# Antibody Fv designs against a bacterial DUF4160 domain-containing protein

Target sequence: MPEICRFQGIIIKLIYMDDEKHHKPHVHVYYGEYSASVGIDGEILAGSLPLKQLKLVNAWMILREEELYHAWNNAVRGMSFEKIEPLR

Starting Fv, numbered sequentially along each chain: VH: QLQLQESGPGLVKPSETLTLTCTVSGGPVITRTSYLVWIRQPPGKGLEWIGHILSSGTTNYNPSLKSRVTVSVDTSKNQFSLKLNSVAATDTALYYCAREDVLIYMELRVIWGQGTLVTVSS VL: QSALTQPASVSGSPGQSITISCTGTSSDIGAGDAVSWYQQHPGKAPELMIYKVSNRPSGVSDRFSGSKSGNTASLTISGLQAEDEADYYCSSWTSGYVLVFGGGTKLTVL

A model of the two together, with the target as the first chain:
């Protein structure tokens, strides 16, 4: 399960072969004991995060949107993708 | 249902420019998870990738054609196009437009046009 | 661009299994898992049968399976049927973001 970014205790992974039926491009986010599936558009699809961490993830996704879609498209095709720069 | 249809000339003279257009119906021409692709097949021969364009505007081309090829998108007409400069007899082929999509559940699908034959002859 | 190497033809009888090979280099098949297989019936556009080495799109029979080892990918078709008679092309993305195709294999079902 490839990690694509981490910052401020938040770990973000790109998982494309999970058993859950998510109907859009998304990431999996981990913070301590919390976990969530979050659409690249910011919608929580499953699980939960504390509000602060959700806001930080959403800000990061807005800034890195192009890189997220690039990683998503490559992952499905079996192509490599680079880790994405954290929120600073 | 998304469909692709090629259009353009069937006969082009050597040294001229070939322009083909692919019209997309049943949905938007391009999305953030789609690649718009041109592929050709010379008569009796195999498939050759020409190039593609992404929603970002990024293009990648077959190195053997790169100096002569341009792929572009016109979202207002729901079309994408191939321009191949300075054609020769070796550019005679069946030309396909195609769209690669990443669907729900991370499934890859490829939708093809029917193909259009272009003959380069004086 | 270098083409991937496929046998020109293979044949099998109904109900049997056959395998089509696709050999490339460390710059294409060996560089990652971006291998696809296409089926093309005469007069028709190609159809994606396998992507990412072994994944089947919805609607593709589980009689079609893919694998790779090193620089060689394989398409296996089990339970051969008359409608499997077609041309088969492999493809791979290179490390330089170029898509390369194999030369194609004509499958005959006897």
């Amino acid at each position: 399960m490839p990690e694509i970014c981490r910052f401020q205790g938040i770990i973000i992974k790109l998982i494309y072969m999970d058993d859950e039926k998510h109907h859009k491009p998304h990431v999996h986010v981990y913070y301590g004991e919390y976990s969530a599936s979050v659409g690249i558009d910011g919608e929580i699809l499953a699980g939960s995060l504390p509000l602060k961490q959700l806001k930080l993830v959403n800000a990061w996704m807005i800034l890195r949107e192009e890189e997220l879609y690039h990683a998503w498209n490559n992952a499905v095709r079996g192509m490599s993708f680079e880790k994405i720069e954290p929120l600073r | 249902q998304l469909q692709l249809q090629e259009s353009g000339p069937g006969l082009v003279k050597p040294s001229e420019t070939l322009t083909l257009t692919c019209t997309v119906s049943g949905g938007p021409v391009i999305t953030r998870t789609s690649y718009l692709v041109w592929i050709r097949q010379p008569p009796g021969k195999g498939l050759e990738w020409i190039g593609h364009i992404l929603s970002s505007g990024t293009t990648n081309y077959n190195p053997s054609l790169k100096s002569r090829v341009t792929v572009s998108v016109d979202t207002s007409k729901n079309q994408f196009s191939l321009k191949l400069n300075s054609v020769a007899a070796t550019d005679t082929a069946l030309y396909y437009c195609a769209r690669e999509d990443v669907l729900i559940y991370m499934e890859l699908r490829v939708i093809w046009g029917q193909g259009t034959l272009v003959t380069v002859s004086s | 661009q270098s083409a991937l190497t496929q046998p020109a033809s293979v044949s099998g009888s109904p109900g049997q299994s056959i395998t089509i090979s696709c050999t490339g280099t460390s710059s294409d098949i060996g560089a990652g898992d971006a291998v696809s297989w296409y089926q093309q019936h005469p007069g028709k556009a190609p159809e994606l049968m396998i992507y990412k080495v072994s994944n089947r799109p919805s609607g593709v029979s589980d009689r079609f399976s893919g694998s790779k080892s090193g620089n060689t990918a394989s398409l296996t078709i089990s339970g051969l049927q008359a409608e499997d008679e077609a041309d088969y092309y492999c493809s791979s993305w290179t490390s330089g973001y170029v898509l390369v195709f194999g030369g194609g294999t004509k499958l005959t079902v006897l």

Every structure and binding outcome described here was predicted by computation rather than measured.

## The heavy CDR loops and their light-chain neighbours

Design 1 changed heavy tyrosine 105 to tryptophan, and predicted binding was essentially unchanged. In CDR-H3, the tyrosine had rested against target Lys21, whereas the larger ring found no stable partner, suggesting that this contact mattered little. The starting Fv remained the baseline.

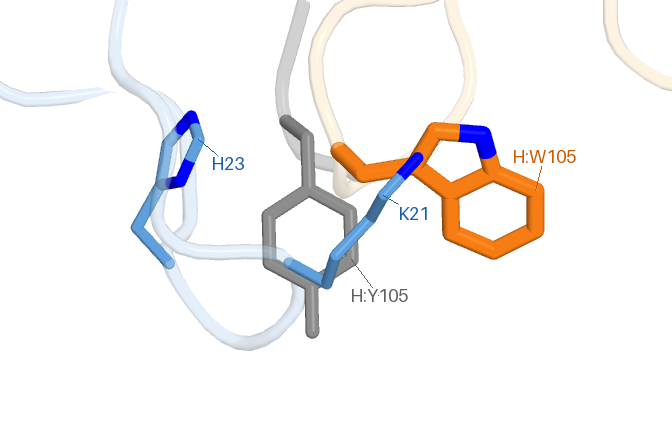
Heavy tyrosine 105 (gray) to tryptophan (orange), with target Lys21 and His23 (blue). Only one of the repeated predictions is pictured each time, with dashes for its possible hydrogen bonds; the discussion ignores those that don't recur across predictions.

Design 2 combined heavy arginine 32 to methionine, light alanine 34 to arginine and light lysine 52 to isoleucine. It ranked far worse and was dropped. Heavy Arg32 had formed a salt bridge with target Glu65, and light Lys52 had hydrogen-bonded to target Tyr16 and Ala75. Hydrophobic replacements cannot supply those bonds, but the complex could not be modelled reliably, leaving the cause uncertain.

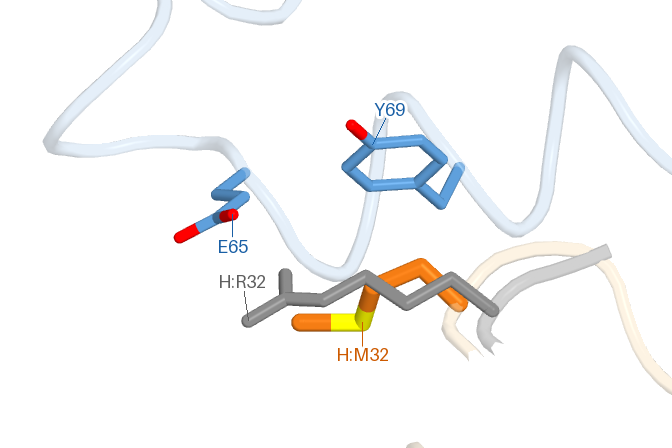
Heavy arginine 32 to methionine, with target Glu65 and Tyr69.

Design 3 changed heavy tyrosine 105 and methionine 106 to proline, and light alanine 34 to glycine. Predicted binding was reduced. Neither proline held a target contact, whereas heavy Met106 had lain against target Tyr16, Trp72 and Val76. Light Gly34 gained a backbone hydrogen bond to target Arg77, but the Fv shifted, perhaps because consecutive prolines reshaped CDR-H3.

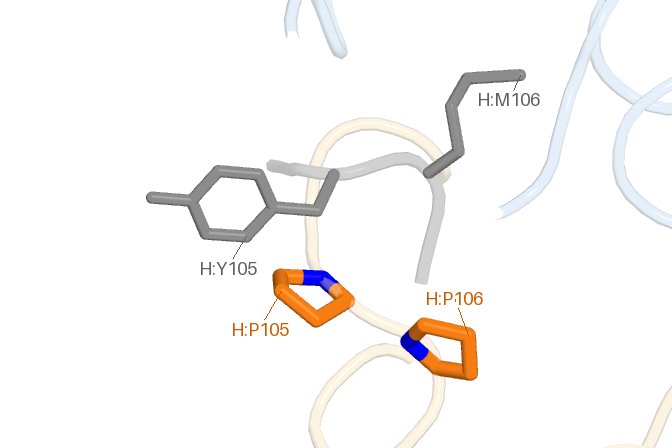
Heavy tyrosine 105 and methionine 106 to proline, with the old binder overlaid on the new pose.

Design 4 took heavy arginine 32 to tyrosine, heavy methionine 106 to glycine and light framework tyrosine 51 to phenylalanine. The set was predicted to be harmless, but was not kept. Heavy Tyr32 traded the salt bridge for broader contact across target Glu65, Glu66 and Tyr69, while heavy Gly106 traded packing for a backbone hydrogen bond to target Tyr16. Light position 51 stayed peripheral. New CDR-H2 hydrogen bonds to target Glu66 may have offset the losses.

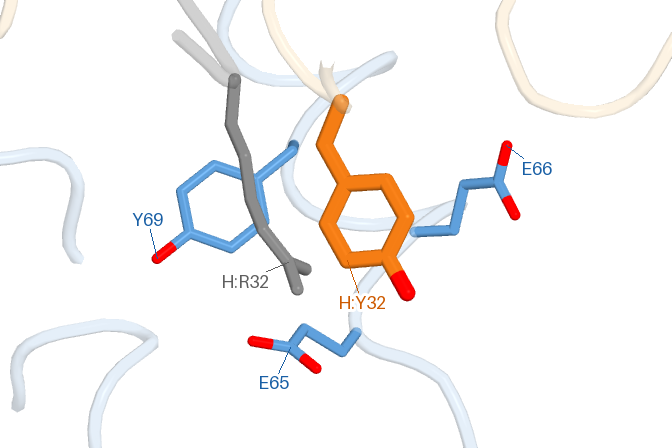
Heavy arginine 32 to tyrosine, with target Glu65, Glu66 and Tyr69.

Design 5 combined heavy tyrosine 35 to glutamine, heavy methionine 106 to proline and light aspartate 33 to asparagine. The predicted effect was strongly negative, so the baseline stayed. The substitutions removed a ring lying against target Asn73 and Arg77, along with the methionine's hydrophobic surface. No dependable structure emerged to show which change mattered.

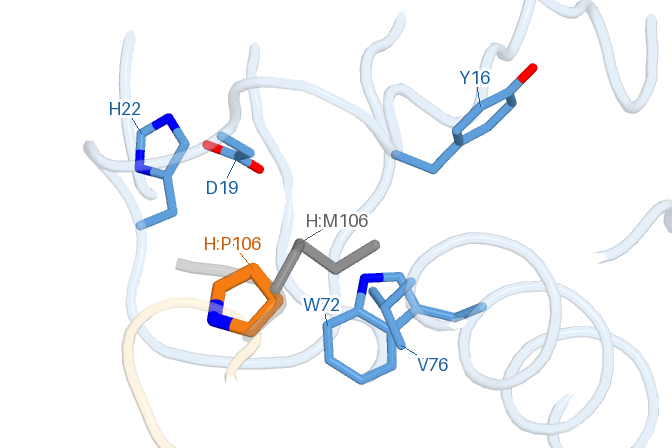
Heavy methionine 106 to proline, with target Tyr16, Asp19, His22, Trp72 and Val76.

## Around target Arg77, Gly78 and Met79

Design 6 changed light glycine 32 to asparagine, ranked better and became the baseline. This CDR-L1 position had grazed target Gly78 and now also brushed Met79. Light Tyr97 gained a hydrogen bond to target Asn74, but that bond had appeared without benefit in design 1, so the contacts did not fully explain the gain.

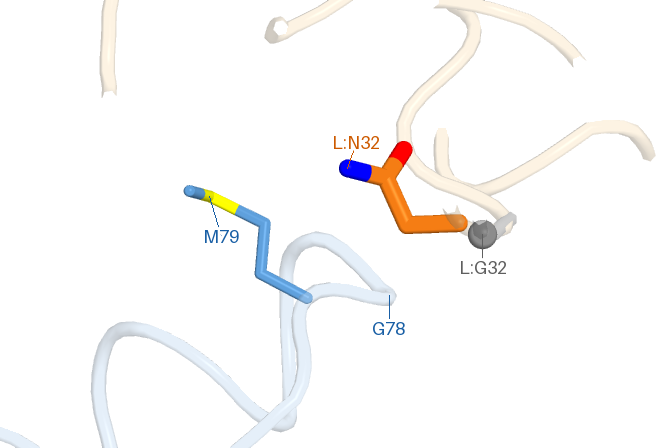
Light glycine 32 to asparagine, with target Gly78 and Met79.

Design 7 paired heavy tyrosine 35 to phenylalanine with heavy isoleucine 104 to proline. The modelled interface improved, and both were carried forward. Each kept its target partners: Asn73 and Arg77 for the ring, His23 for the proline. Heavy Tyr105 gained a backbone hydrogen bond with target His22, suggesting that proline held CDR-H3 in a favourable shape.

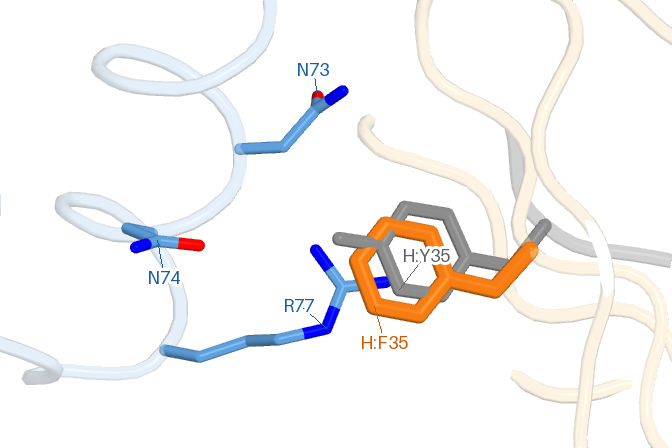
Heavy tyrosine 35 to phenylalanine, with target Asn73, Asn74 and Arg77.

## The target helix and the neighbouring loop

Design 8 changed heavy arginine 32 to phenylalanine and light alanine 34 to tyrosine. Predicted binding was greatly reduced. The phenylalanine met target Pro25 and Tyr69 but could not pair with Glu65, while the tyrosine lay against target Arg77 and Met79. The Fv moved and lost its backbone bond to target His22, possibly through lost charge, added bulk or both.

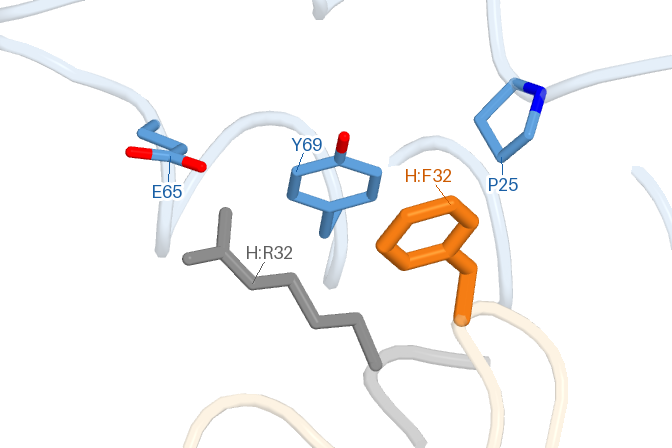
Heavy arginine 32 to phenylalanine, with target Pro25, Glu65 and Tyr69.

Design 9, heavy methionine 106 to arginine, ranked about level with the baseline and was not kept. Arginine preserved contact with target Trp72 and Val76 and hydrogen-bonded to the backbone of target Asp18 and Glu20. The cost of partly burying a charge may have cancelled those bonds.

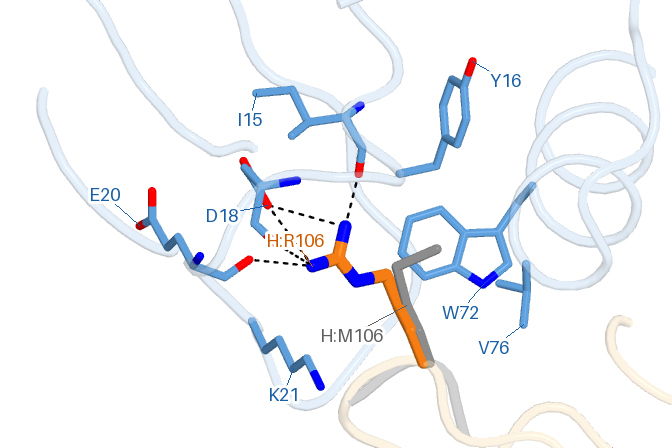
Heavy methionine 106 to arginine, with target residues including Asp18, Glu20, Trp72 and Val76.

Design 10 changed heavy serine 56 to asparagine in CDR-H2, with a neutral predicted effect and no change of baseline. A glancing contact with target Glu66 became a hydrogen bond, which probably added little where water could compete.

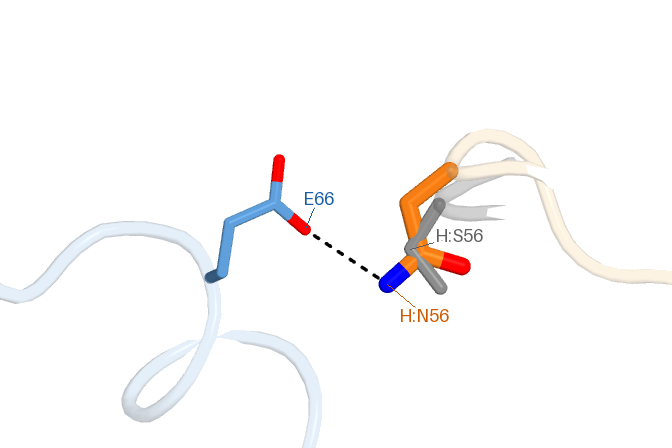
Heavy serine 56 to asparagine, with target Glu66.

Design 11 combined heavy arginine 32 to histidine with light aspartate 33 to threonine, and the modelled interface deteriorated. Histidine, shorter and mostly uncharged, kept target Tyr69 and Asn73 as partners but lost the Glu65 salt bridge. Threonine bonded to target Gly78 in place of the former backbone-to-backbone link. Either change could have been responsible.

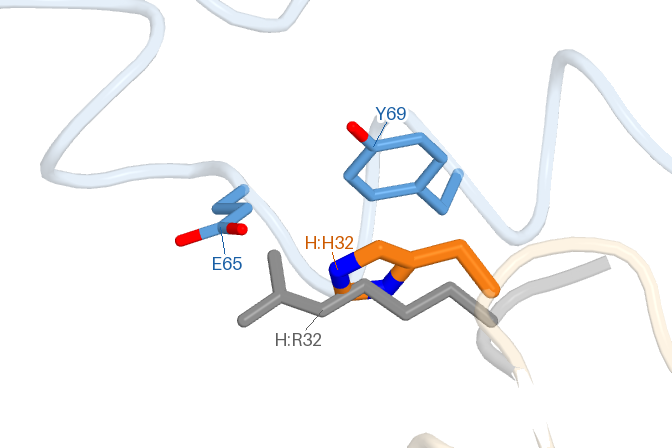
Heavy arginine 32 to histidine, with target Glu65 and Tyr69.

Design 12 changed heavy serine 34 to tyrosine and heavy phenylalanine 35 to threonine. The pair was predicted to be harmful. The tyrosine found no lasting partner, and threonine replaced the ring's packing with a hydrogen bond to target Arg77. Heavy Leu108 also lost contact with that arginine, which may have been less well enclosed.

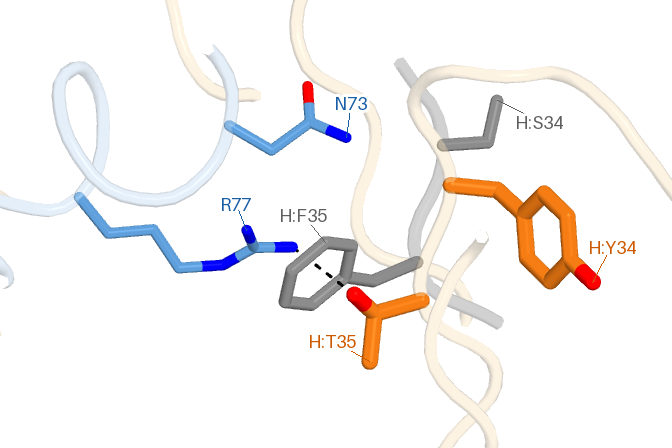
Heavy serine 34 to tyrosine and phenylalanine 35 to threonine, with target Asn73 and Arg77.

Design 13 returned heavy phenylalanine 35 to tyrosine, leaving predicted binding about the same. Both rings contacted target Asn73 and Arg77, so the hydroxyl seemed unimportant, pointing to heavy Pro104 as the likely source of the gain in design 7. The baseline kept phenylalanine.

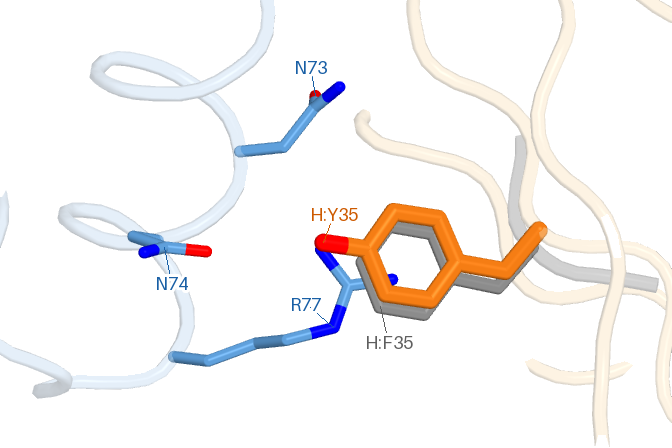
Heavy phenylalanine 35 to tyrosine, with target Asn73, Asn74 and Arg77.

Design 14, heavy serine 56 to lysine, was predicted to be neither helpful nor harmful and was set aside. Lysine lay against target Glu66 without forming a salt bridge, a reminder that neighbouring opposite charges need not pair.

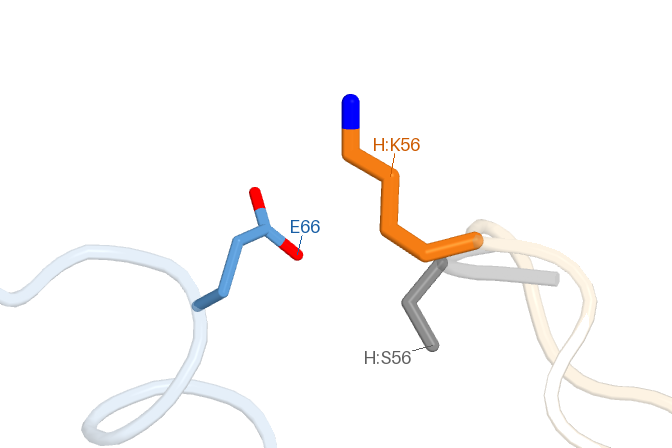
Heavy serine 56 to lysine, with target Glu66.

Design 15 changed heavy tyrosine 105 to threonine and light asparagine 32 to phenylalanine, and it ranked worse. In this baseline the tyrosine spanned target Lys21, His22 and His23, and the small threonine lost all of these contacts, including the backbone bond. Light position 32 also swapped target Met79 for Ser80, so the two effects could not be separated.

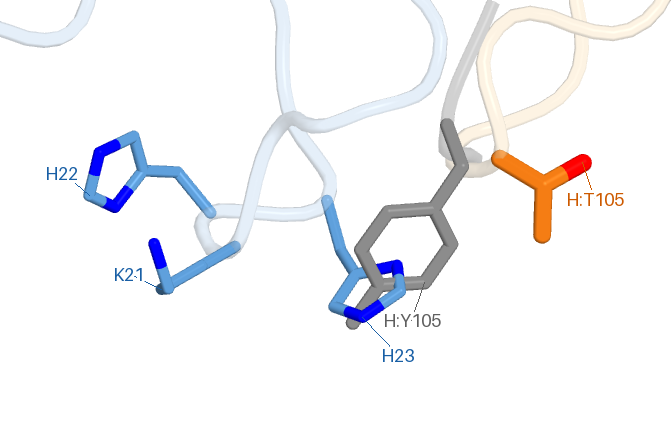
Heavy tyrosine 105 to threonine, with target Lys21, His22 and His23.

## CDR-L3 and the interface rim

Design 16 combined heavy threonine 33 to isoleucine, heavy serine 56 to threonine and light tyrosine 97 to phenylalanine. The predicted effect was negative, leaving design 7 as the baseline. Heavy Ile33 still touched target Tyr69, and heavy Thr56 settled against target Glu66. Without a hydroxyl, light Phe97 kept target Met79 but lost His70 and the hydrogen bond to Asn74, a plausible cause of the decline.

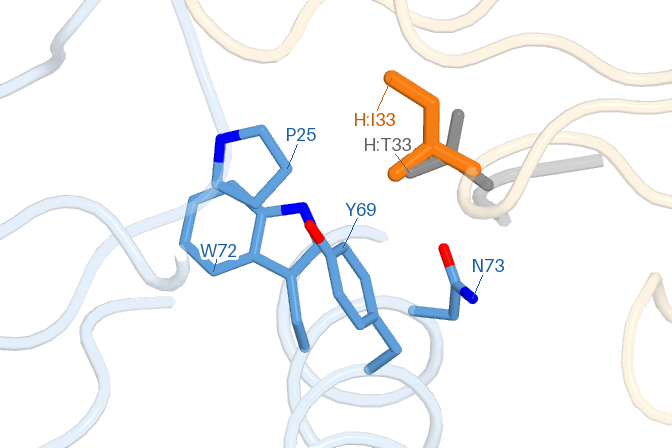
Heavy threonine 33 to isoleucine, with target Pro25, Tyr69, Trp72 and Asn73.

Design 17 combined heavy phenylalanine 35 to glutamine, light asparagine 55 to lysine and light tyrosine 97 to glutamate. Predicted binding was improved, and all three were kept. Light Lys55 gave a previously idle CDR-L2 position a salt bridge with target Glu20. Light Glu97 hydrogen-bonded to target His70 and Asn74 while still touching Met79, and heavy Gln35 stayed against target Arg77. The new polar pairings may explain the gain, though no substitution was tested alone.

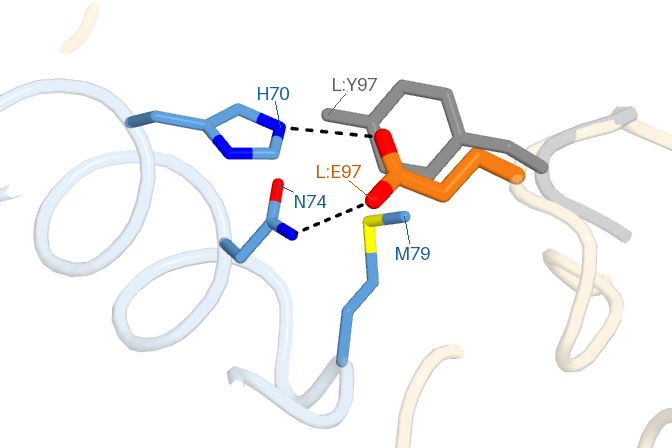
Light tyrosine 97 to glutamate, with target His70, Asn74 and Met79.

## The whole interface

Design 17 was the best overall and ranked far better than the start. It carried heavy Gln35 and Pro104 with light Asn32, Lys55 and Glu97, and its interface was predicted with confidence.

Final Fv: VH: QLQLQESGPGLVKPSETLTLTCTVSGGPVITRTSQLVWIRQPPGKGLEWIGHILSSGTTNYNPSLKSRVTVSVDTSKNQFSLKLNSVAATDTALYYCAREDVLPYMELRVIWGQGTLVTVSS VL: QSALTQPASVSGSPGQSITISCTGTSSDIGANDAVSWYQQHPGKAPELMIYKVSKRPSGVSDRFSGSKSGNTASLTISGLQAEDEADYYCSSWTSGEVLVFGGGTKLTVL

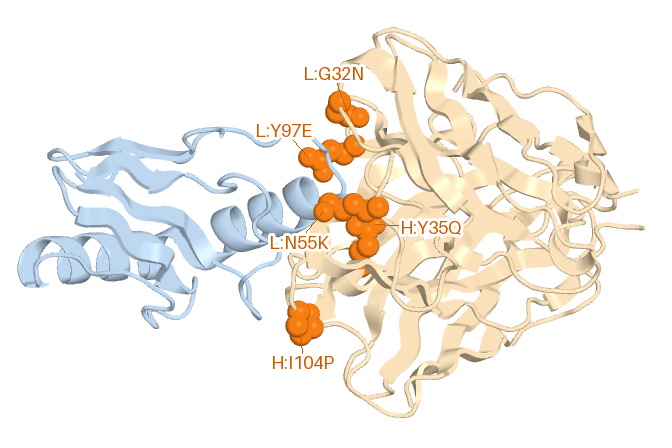
The final complex, with the target pale blue, the binder pale orange and side chains that differ from the start as orange spheres.

The predictions favoured a binder that enclosed target Arg77, with an acid at heavy 100, hydrophobic support from heavy Leu108 and light Trp93, and a ring or, in the final combination, glutamine at heavy 35. Along the helix, they favoured heavy Arg32 pairing with target Glu65 and a hydrogen-bonding side chain at light 97 facing target Asn74. The target loop from Glu20 to His23 was best matched by heavy Pro104, an aromatic at heavy 105 and a positive charge at light 55. Beside target Gly78 and Met79, asparagine was preferred to glycine at light 32.

Extra contacts from heavy 56 or 106 brought no predicted benefit. The changes to avoid, each seen only in combination, were proline at heavy 106, small residues at heavy 35 or 105, phenylalanine at light 97, replacement of light Ala34, and side chains at heavy 32 that lost touch with target Glu65.